# Substitutions in a nanobody designed against mouse cystatin-F

The target is cystatin-F from Mus musculus.

Target sequence: ARPPDFCSKDLISSVKPGFPKTIETNNPGVLKAARHSVEKFNNCTNDIFLFKESHVSKALVQVVKGLKYMLEVKIGRTTCRKTMHHQLDNCDFQTNPALKRTLYCYSEVWVIPWLHSFEVPVLLCQ

Starting nanobody (VHH), numbered sequentially along the chain: EVQLVESGGGVVQPGGSLRLSCAASGFSFSILSMYWYRQAAGIERELIASISRDGRTNYVDSVKGRFTISRDNSENTMYLQMNSLRAEDTGLYYCASVLLLILPRGVSSNSYWGQGTLVTVSS

A model of the two together, with the target as the first chain:
């Protein structure tokens, strides 16, 4: 038997594969991931108005090659038209019942901080 | 991947009870309205009960008072409690939902269905 256990030394210094764990929904990374999610929604849909995230009701994070966020996020139609240059922070939600639209979404957001990159591989809404 | 799996079907005598389950995976269940459909032989699937994400329920008249839909978001599971079963309740029971998939090339509205669980009401 090899008691020095090179595997033990490697295991001590190695990061174990991440298990998804609950994270506070107001965490800055979560809030940024929610914004990424709604930006994908806006880029991939043809609604006249921009949507904006209004509430994150559940968030998980998993260490992978970077961080994988798994979010329950509520998004709503705003009064800002897509054809104009708007900062989403400055967009107010629709209040007119004829135009109001709310969607409840599940998203997965993969962030690689050292590459300053992100992807939203999953976005499902109802 | 979104998956729905029904269970709990079986053979029961008239007047009996069964409880069906629908387990969801591949997404967060708590954001969805969910539906129970049934299909008797030679007939189109019919919606029989629905439950919204916040728990509001609706039933068709033929099952009101006998069937109860419920959900447990912590277990990602929806239920259908079926009491006072009748021969005409025999059929294949499906759970379902509808999701908008947001893809790089557009939006797809997809209906998701389980495989169904068979309920047979006979003497």
């Amino acid at each position: 038997a090899r008691p020095p256990d090179f595997c033990s030394k490697d295991l001590i210094s190695s990061v174990k594969p991440g298990f998804p764990k609950t994270i506070e929904t107001n965490n800055p990374g979560v809030l940024k991931a929610a914004r990424h999610s709604v930006e994908k929604f806006n880029n991939c849909t043809n609604d006249i108005f921009l949507f904006k995230e209004s509430h994150v009701s559940k968030a998980l994070v998993q260490v992978v090659k970077g961080l994988k966020y798994m979010l329950e996020v509520k998004i709503g139609r705003t009064t800002c038209r897509k054809t104009m240059h708007h900062q989403l922070d400055n967009c107010d939600f629709q209040t007119n019942p004829a135009l109001k639209r709310t969607l409840y979404c599940y998203s997965e957001v993969w962030v690689i901080p050292w590459l300053h990159s992100f992807e939203v591989p999953v976005l499902l809404c109802q | 991947e979104v998956q729905l799996v029904e269970s709990g079907g079986g053979v029961v005598q008239p007047g009996g009870s069964l409880r069906l389950s629908c387990a969801a995976s591949g997404f967060s269940f708590s954001i969805l309205s969910m539906y129970w459909y049934r299909q008797a032989a030679g007939i189109e699937r019919e919606l029989i009960a629905s439950i919204s994400r916040d728990g509001r329920t609706n039933y068709v008249d033929s099952v009101k008072g006998r069937f109860t839909i419920s959900r447990d978001n912590s277990e990602n599971t929806m239920y259908l409690q079926m009491n006072s079963l009748r021969a005409e309740d025999t059929g294949l029971y499906y759970c379902a939902s509808v999701l908008l998939l947001i893809l790089p090339r557009g939006v797809s509205s997809n209906s998701y269905w389980g495989q169904g669980t068979l309920v047979t009401v006979s003497s």

All structures and binding effects are computational predictions, with no experimental measurement behind them.

## V98Y

V98Y, in CDR3, is predicted to be a wash, and the starting design remains the reference. Valine and tyrosine both hydrogen-bond to target Gln126 through the backbone, which may explain why the larger side chain adds nothing. Nearby, binder Phe27 gains contact with target Leu124, while binder Ser28 and Ile31 lose target Glu72 and Tyr106, respectively.

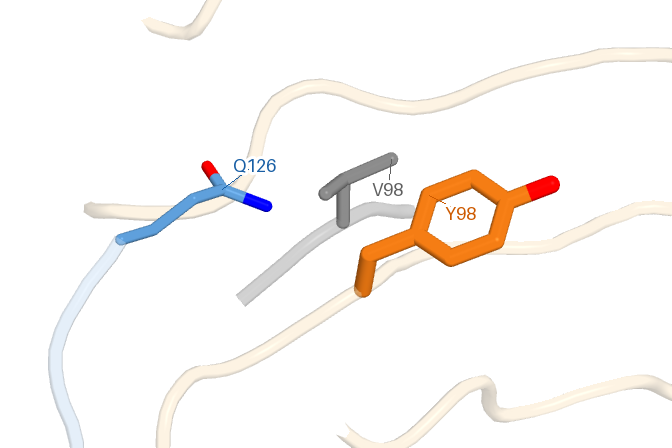
V98Y beside target Gln126, with the old side chain in gray, the new one in orange and the target in blue. These views use one predicted model apiece and draw its polar contacts as dashes; the discussion ignores those that don't recur across predictions.

## I102V

It would seem that I102V leaves predicted affinity lower, so the reference stands. In CDR3, Ile102 rests against target Phe41, Cys44, Thr45 and Leu123, and pairs its backbone with that of Leu123. Valine keeps all of this except Thr45, and binder Phe27 also parts from target Tyr106. One carbon shorter, valine probably fills this largely nonpolar patch less well.

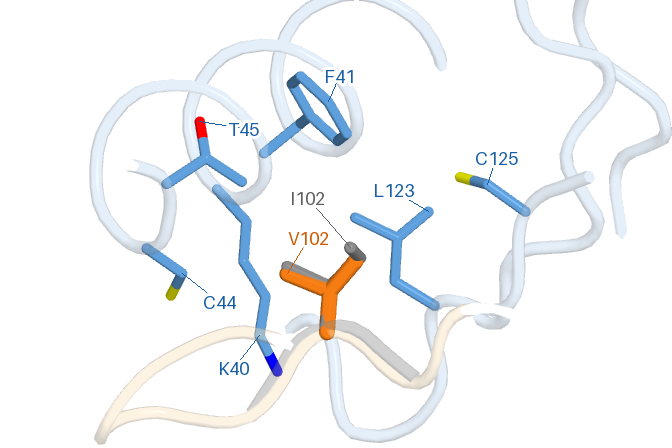
I102V with target Lys40, Phe41, Cys44, Thr45, Leu123 and Cys125.

## N58Y

With N58Y, computed binding goes down, and the substitution is dropped. Neither residue at this CDR2 position holds a steady contact with the target. Binder Ser28 loses target Tyr106 and binder Leu32 loses target Gln126, while binder Phe27 gains target Leu124. Any effect appears indirect, with no local contact to explain it.

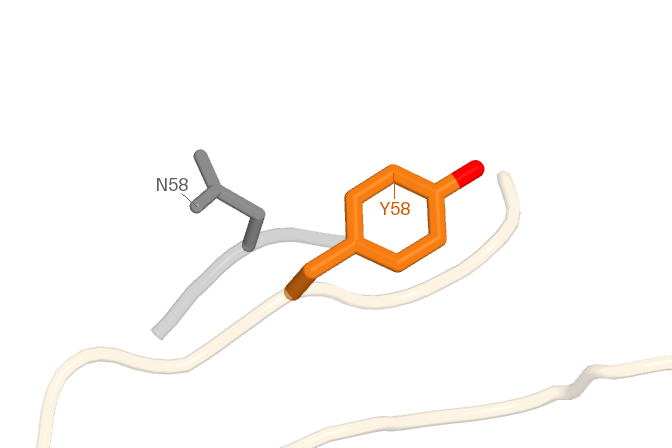
N58Y, with no target residue near enough to draw.

## V98L

After V98L, the binder is expected to bind more loosely, and Val98 stays. The reference has a backbone hydrogen bond from this position to target Gln126, but the variant cannot be placed on the target with confidence. Bulk alone is an unlikely cause, since the larger tyrosine is tolerated.

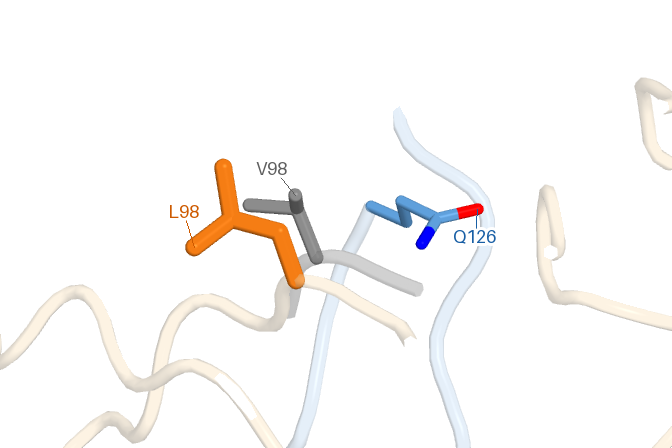
V98L beside target Gln126.

## L32Y

Variant L32Y behaves in the prediction as an improved binder and becomes the reference. In CDR1, Leu32 touches only target Gln126. Tyrosine lies against target Tyr106, Cys125 and Gln126 and hydrogen-bonds to the backbone of Tyr106 and Leu124. Binder Leu99 also gains target Gln126. Spanning both target strands plausibly outweighs the loss of binder Phe27's contact with target Tyr106 and binder Ser30's hydrogen bond to target Glu72.

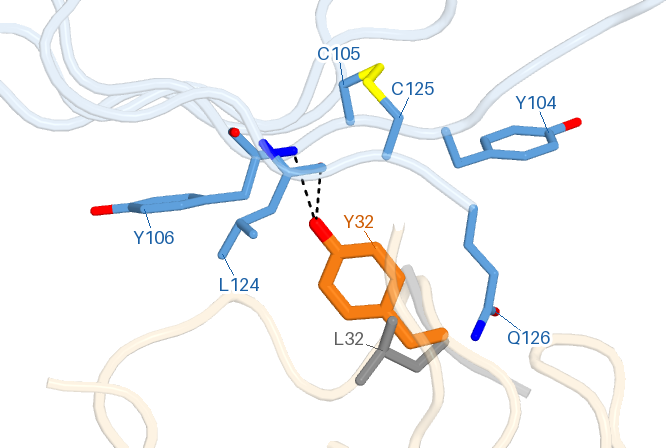
L32Y with target Tyr104 to Tyr106 and Leu124 to Gln126.

## L100K

L100K is likely neutral for predicted binding and is not carried forward. Lysine preserves this CDR3 position's main-chain hydrogen bond with target Cys125, but gives up leucine's packing there and brings a positive charge near target Arg101. Binder Ile31 also loses target Tyr104. New contacts from binder Pro104 to target Cys7 and Ser8 may offset these costs.

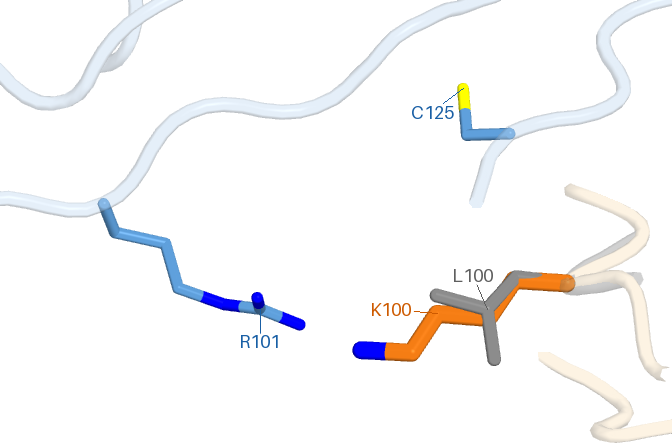
L100K with target Arg101 and Cys125.

## Y32M

Y32M appears to leave modelled affinity higher, making this variant the reference. Methionine packs against target Cys105 and Gln126, giving up tyrosine's hydrogen bonds and its contacts with target Tyr106 and Cys125. Binder Ser30 regains its hydrogen bond to target Glu72. The tyrosine hydroxyl thus seems dispensable, and a flexible nonpolar chain may reach the strands while letting CDR1 sit more comfortably.

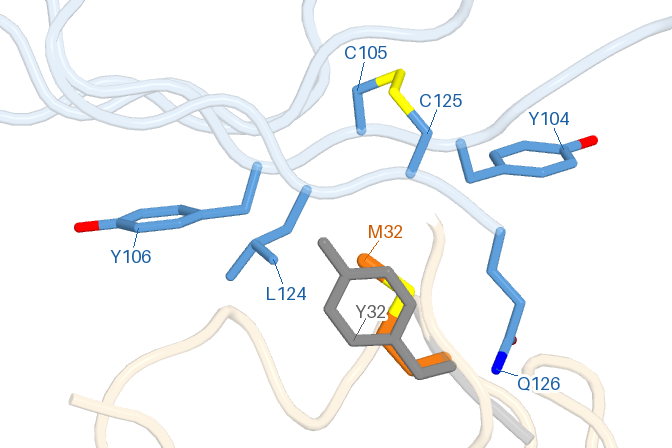
Y32M with target Tyr104 to Tyr106 and Leu124 to Gln126.

## S33F

With S33F, predicted binding falls sharply, and the reference keeps serine. Binder Ser33, in CDR1, makes a backbone hydrogen bond to target Gln126, whereas the variant yields no reliable arrangement of the complex. A phenyl ring may be too large here, though there are no dependable contacts to confirm this.

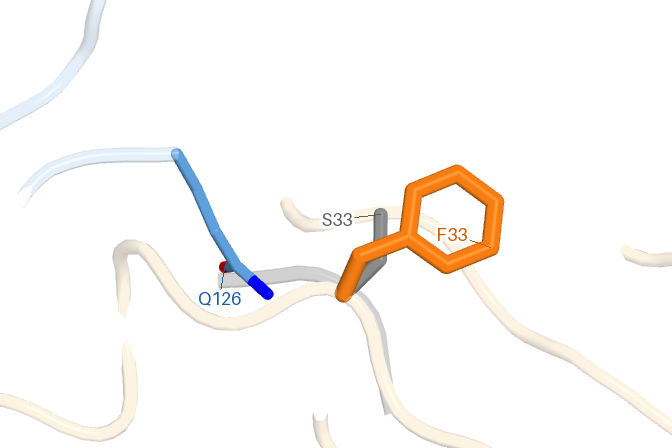
S33F near target Gln126, with the old binder laid onto the new pose.

## M32I

After M32I, the binder is predicted to hold the target more loosely, so Met32 stays. Isoleucine keeps target Gln126 but no longer reaches Cys105. Binder Leu99 loses target Gln126, although binder Ile31 gains target Tyr106. Like the original leucine, isoleucine touches only Gln126, suggesting that this position needs reach as well as hydrophobicity.

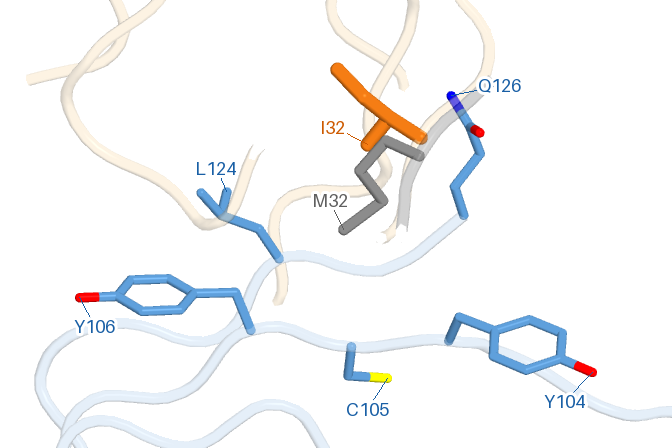
M32I with target Tyr104, Cys105, Tyr106, Leu124 and Gln126.

## M32F

Variant M32F is modelled as a slightly improved binder and becomes the reference. Phenylalanine trades target Cys105 for Tyr106, Leu124 and Cys125 while keeping Gln126. Binder Phe27 and Ile31 both gain contact with target Tyr106. The ring offers broad packing like tyrosine's, yet binder Ser30 keeps its bond to target Glu72, a combination that may account for the small gain.

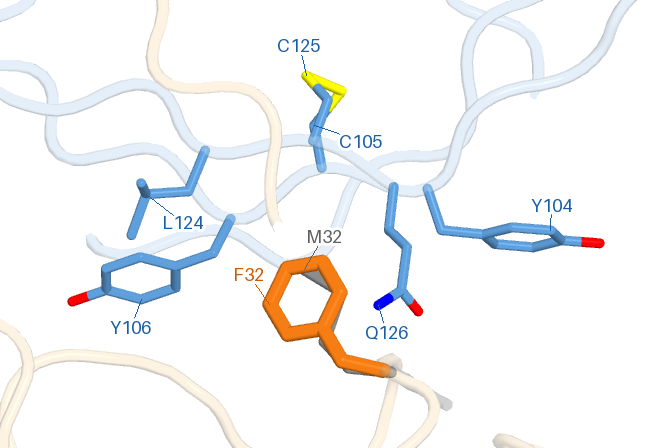
M32F with target Tyr104 to Tyr106 and Leu124 to Gln126.

## F27L

F27L is expected to make little difference, and the reference is unchanged. Leucine meets target Tyr106 just as phenylalanine does, with no contacts altered elsewhere. This CDR1 position seems to be served equally well by aliphatic or aromatic packing.

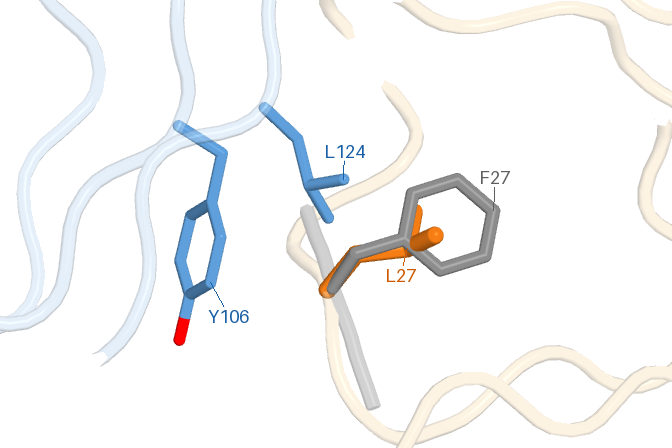
F27L with target Tyr106 and Leu124.

## I102P

It would seem that I102P lowers computed affinity, so Ile102 is retained. Proline still touches target Cys44 and Leu123, but exchanges Phe41 for Lys40 and loses the backbone pairing with Leu123. Binder Leu101 also loses target Leu124. Proline has no amide hydrogen to donate, which probably disrupts the pairing. Binder Val107 gains packing and a main-chain hydrogen bond with target Cys44, and binder Phe32 gains target Cys105, but these apparently do not compensate.

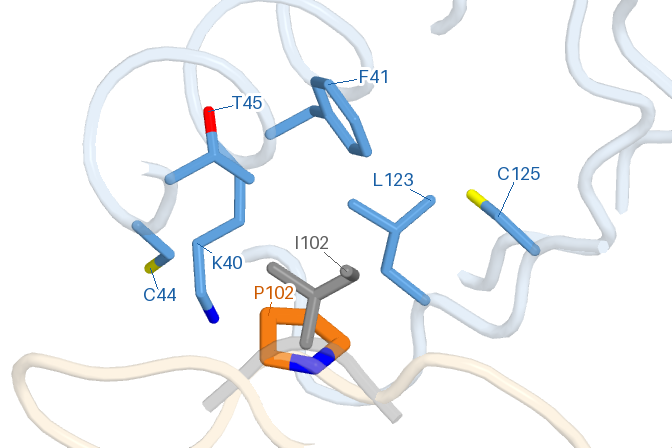
I102P with target Lys40, Phe41, Cys44, Thr45, Leu123 and Cys125.

## G106W

With G106W, modelled binding declines, and the substitution is set aside. Glycine and tryptophan at this CDR3 position both merely graze target Cys44, so the large ring buys no real packing, and binder Phe27 loses target Tyr106. The loop may depend on glycine's flexibility, but the contacts leave the cause open.

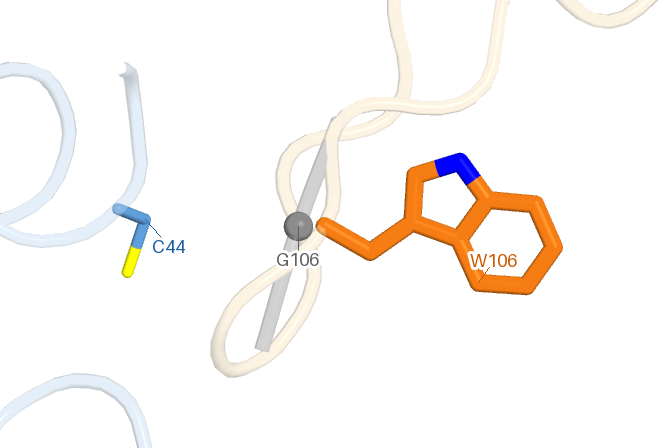
G106W beside target Cys44.

## F32S

After F32S, the binder is predicted to bind far more loosely, and Phe32 stays. The substitution removes the ring that covers target Tyr106, Leu124, Cys125 and Gln126, and no trustworthy bound structure emerges. Small, polar serine presumably cannot span this surface, consistent with the preference here for longer or aromatic side chains.

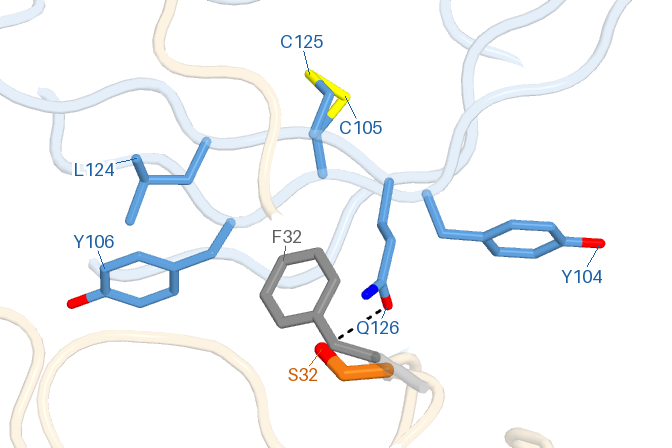
F32S with target Tyr104 to Tyr106 and Leu124 to Gln126.

## R53Y

Variant R53Y behaves as a compromised binder in the prediction and is not adopted. In CDR2, Arg53 leans on target Tyr104. Tyrosine keeps that packing and adds a hydrogen bond to the same residue, while binder Phe27 loses target Tyr106. These changes do not clearly explain the decline, but they show that an extra hydrogen bond need not improve a design.

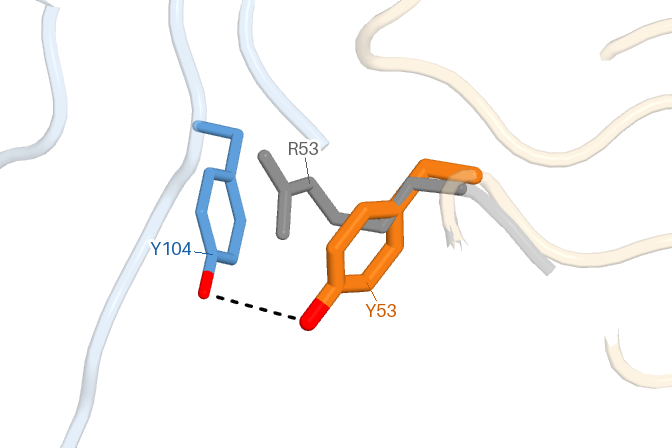
R53Y beside target Tyr104.

## The L32F design

The best design differs from the start only by L32F, reached by way of tyrosine and methionine. It is predicted to bind far better than the starting nanobody, with moderate confidence in the modelled interface.

Final sequence: EVQLVESGGGVVQPGGSLRLSCAASGFSFSIFSMYWYRQAAGIERELIASISRDGRTNYVDSVKGRFTISRDNSENTMYLQMNSLRAEDTGLYYCASVLLLILPRGVSSNSYWGQGTLVTVSS

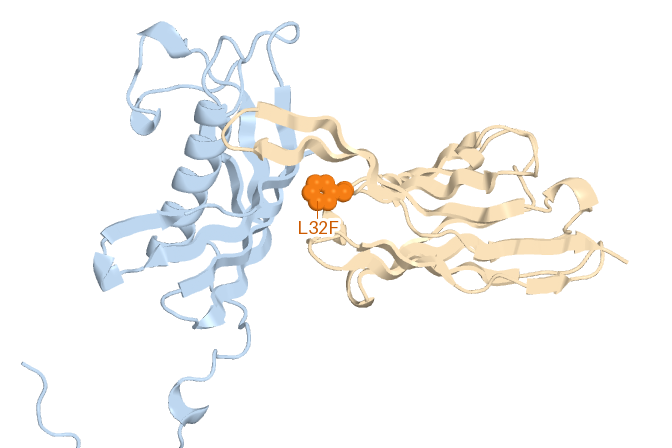
The final complex, with the target in pale blue, the binder in pale orange and the L32F side chain as orange spheres.

The predictions favor a binder that grips the target's terminal strand, Leu123 to Gln126, together with the strand carrying Tyr104 to Tyr106. Binder position 32 does best with a large, far-reaching nonpolar side chain: phenylalanine slightly ahead of methionine, and methionine ahead of tyrosine, leucine and isoleucine. Around it, binder Ile31 supplies further packing, and the small polar Ser28 and Ser30 hydrogen-bond to target Glu72.

In CDR3, the favored arrangement pairs the backbone of binder positions 100 and 102 with target Cys125 and Leu123, with isoleucine at 102 reaching the target helix at Phe41 and Cys44. Binder Ser33, Ser97 and Val98 hold target Gln126 through hydrogen bonds. The binder tolerates leucine at 27, tyrosine at 98 and lysine at 100 without predicted gain.

The predictions argue most strongly against serine at binder position 32 and phenylalanine at 33. They also disfavor valine or proline at 102, leucine at 98, and the aromatic replacements tried at 53, 58 and 106, none of which reaches a new target residue.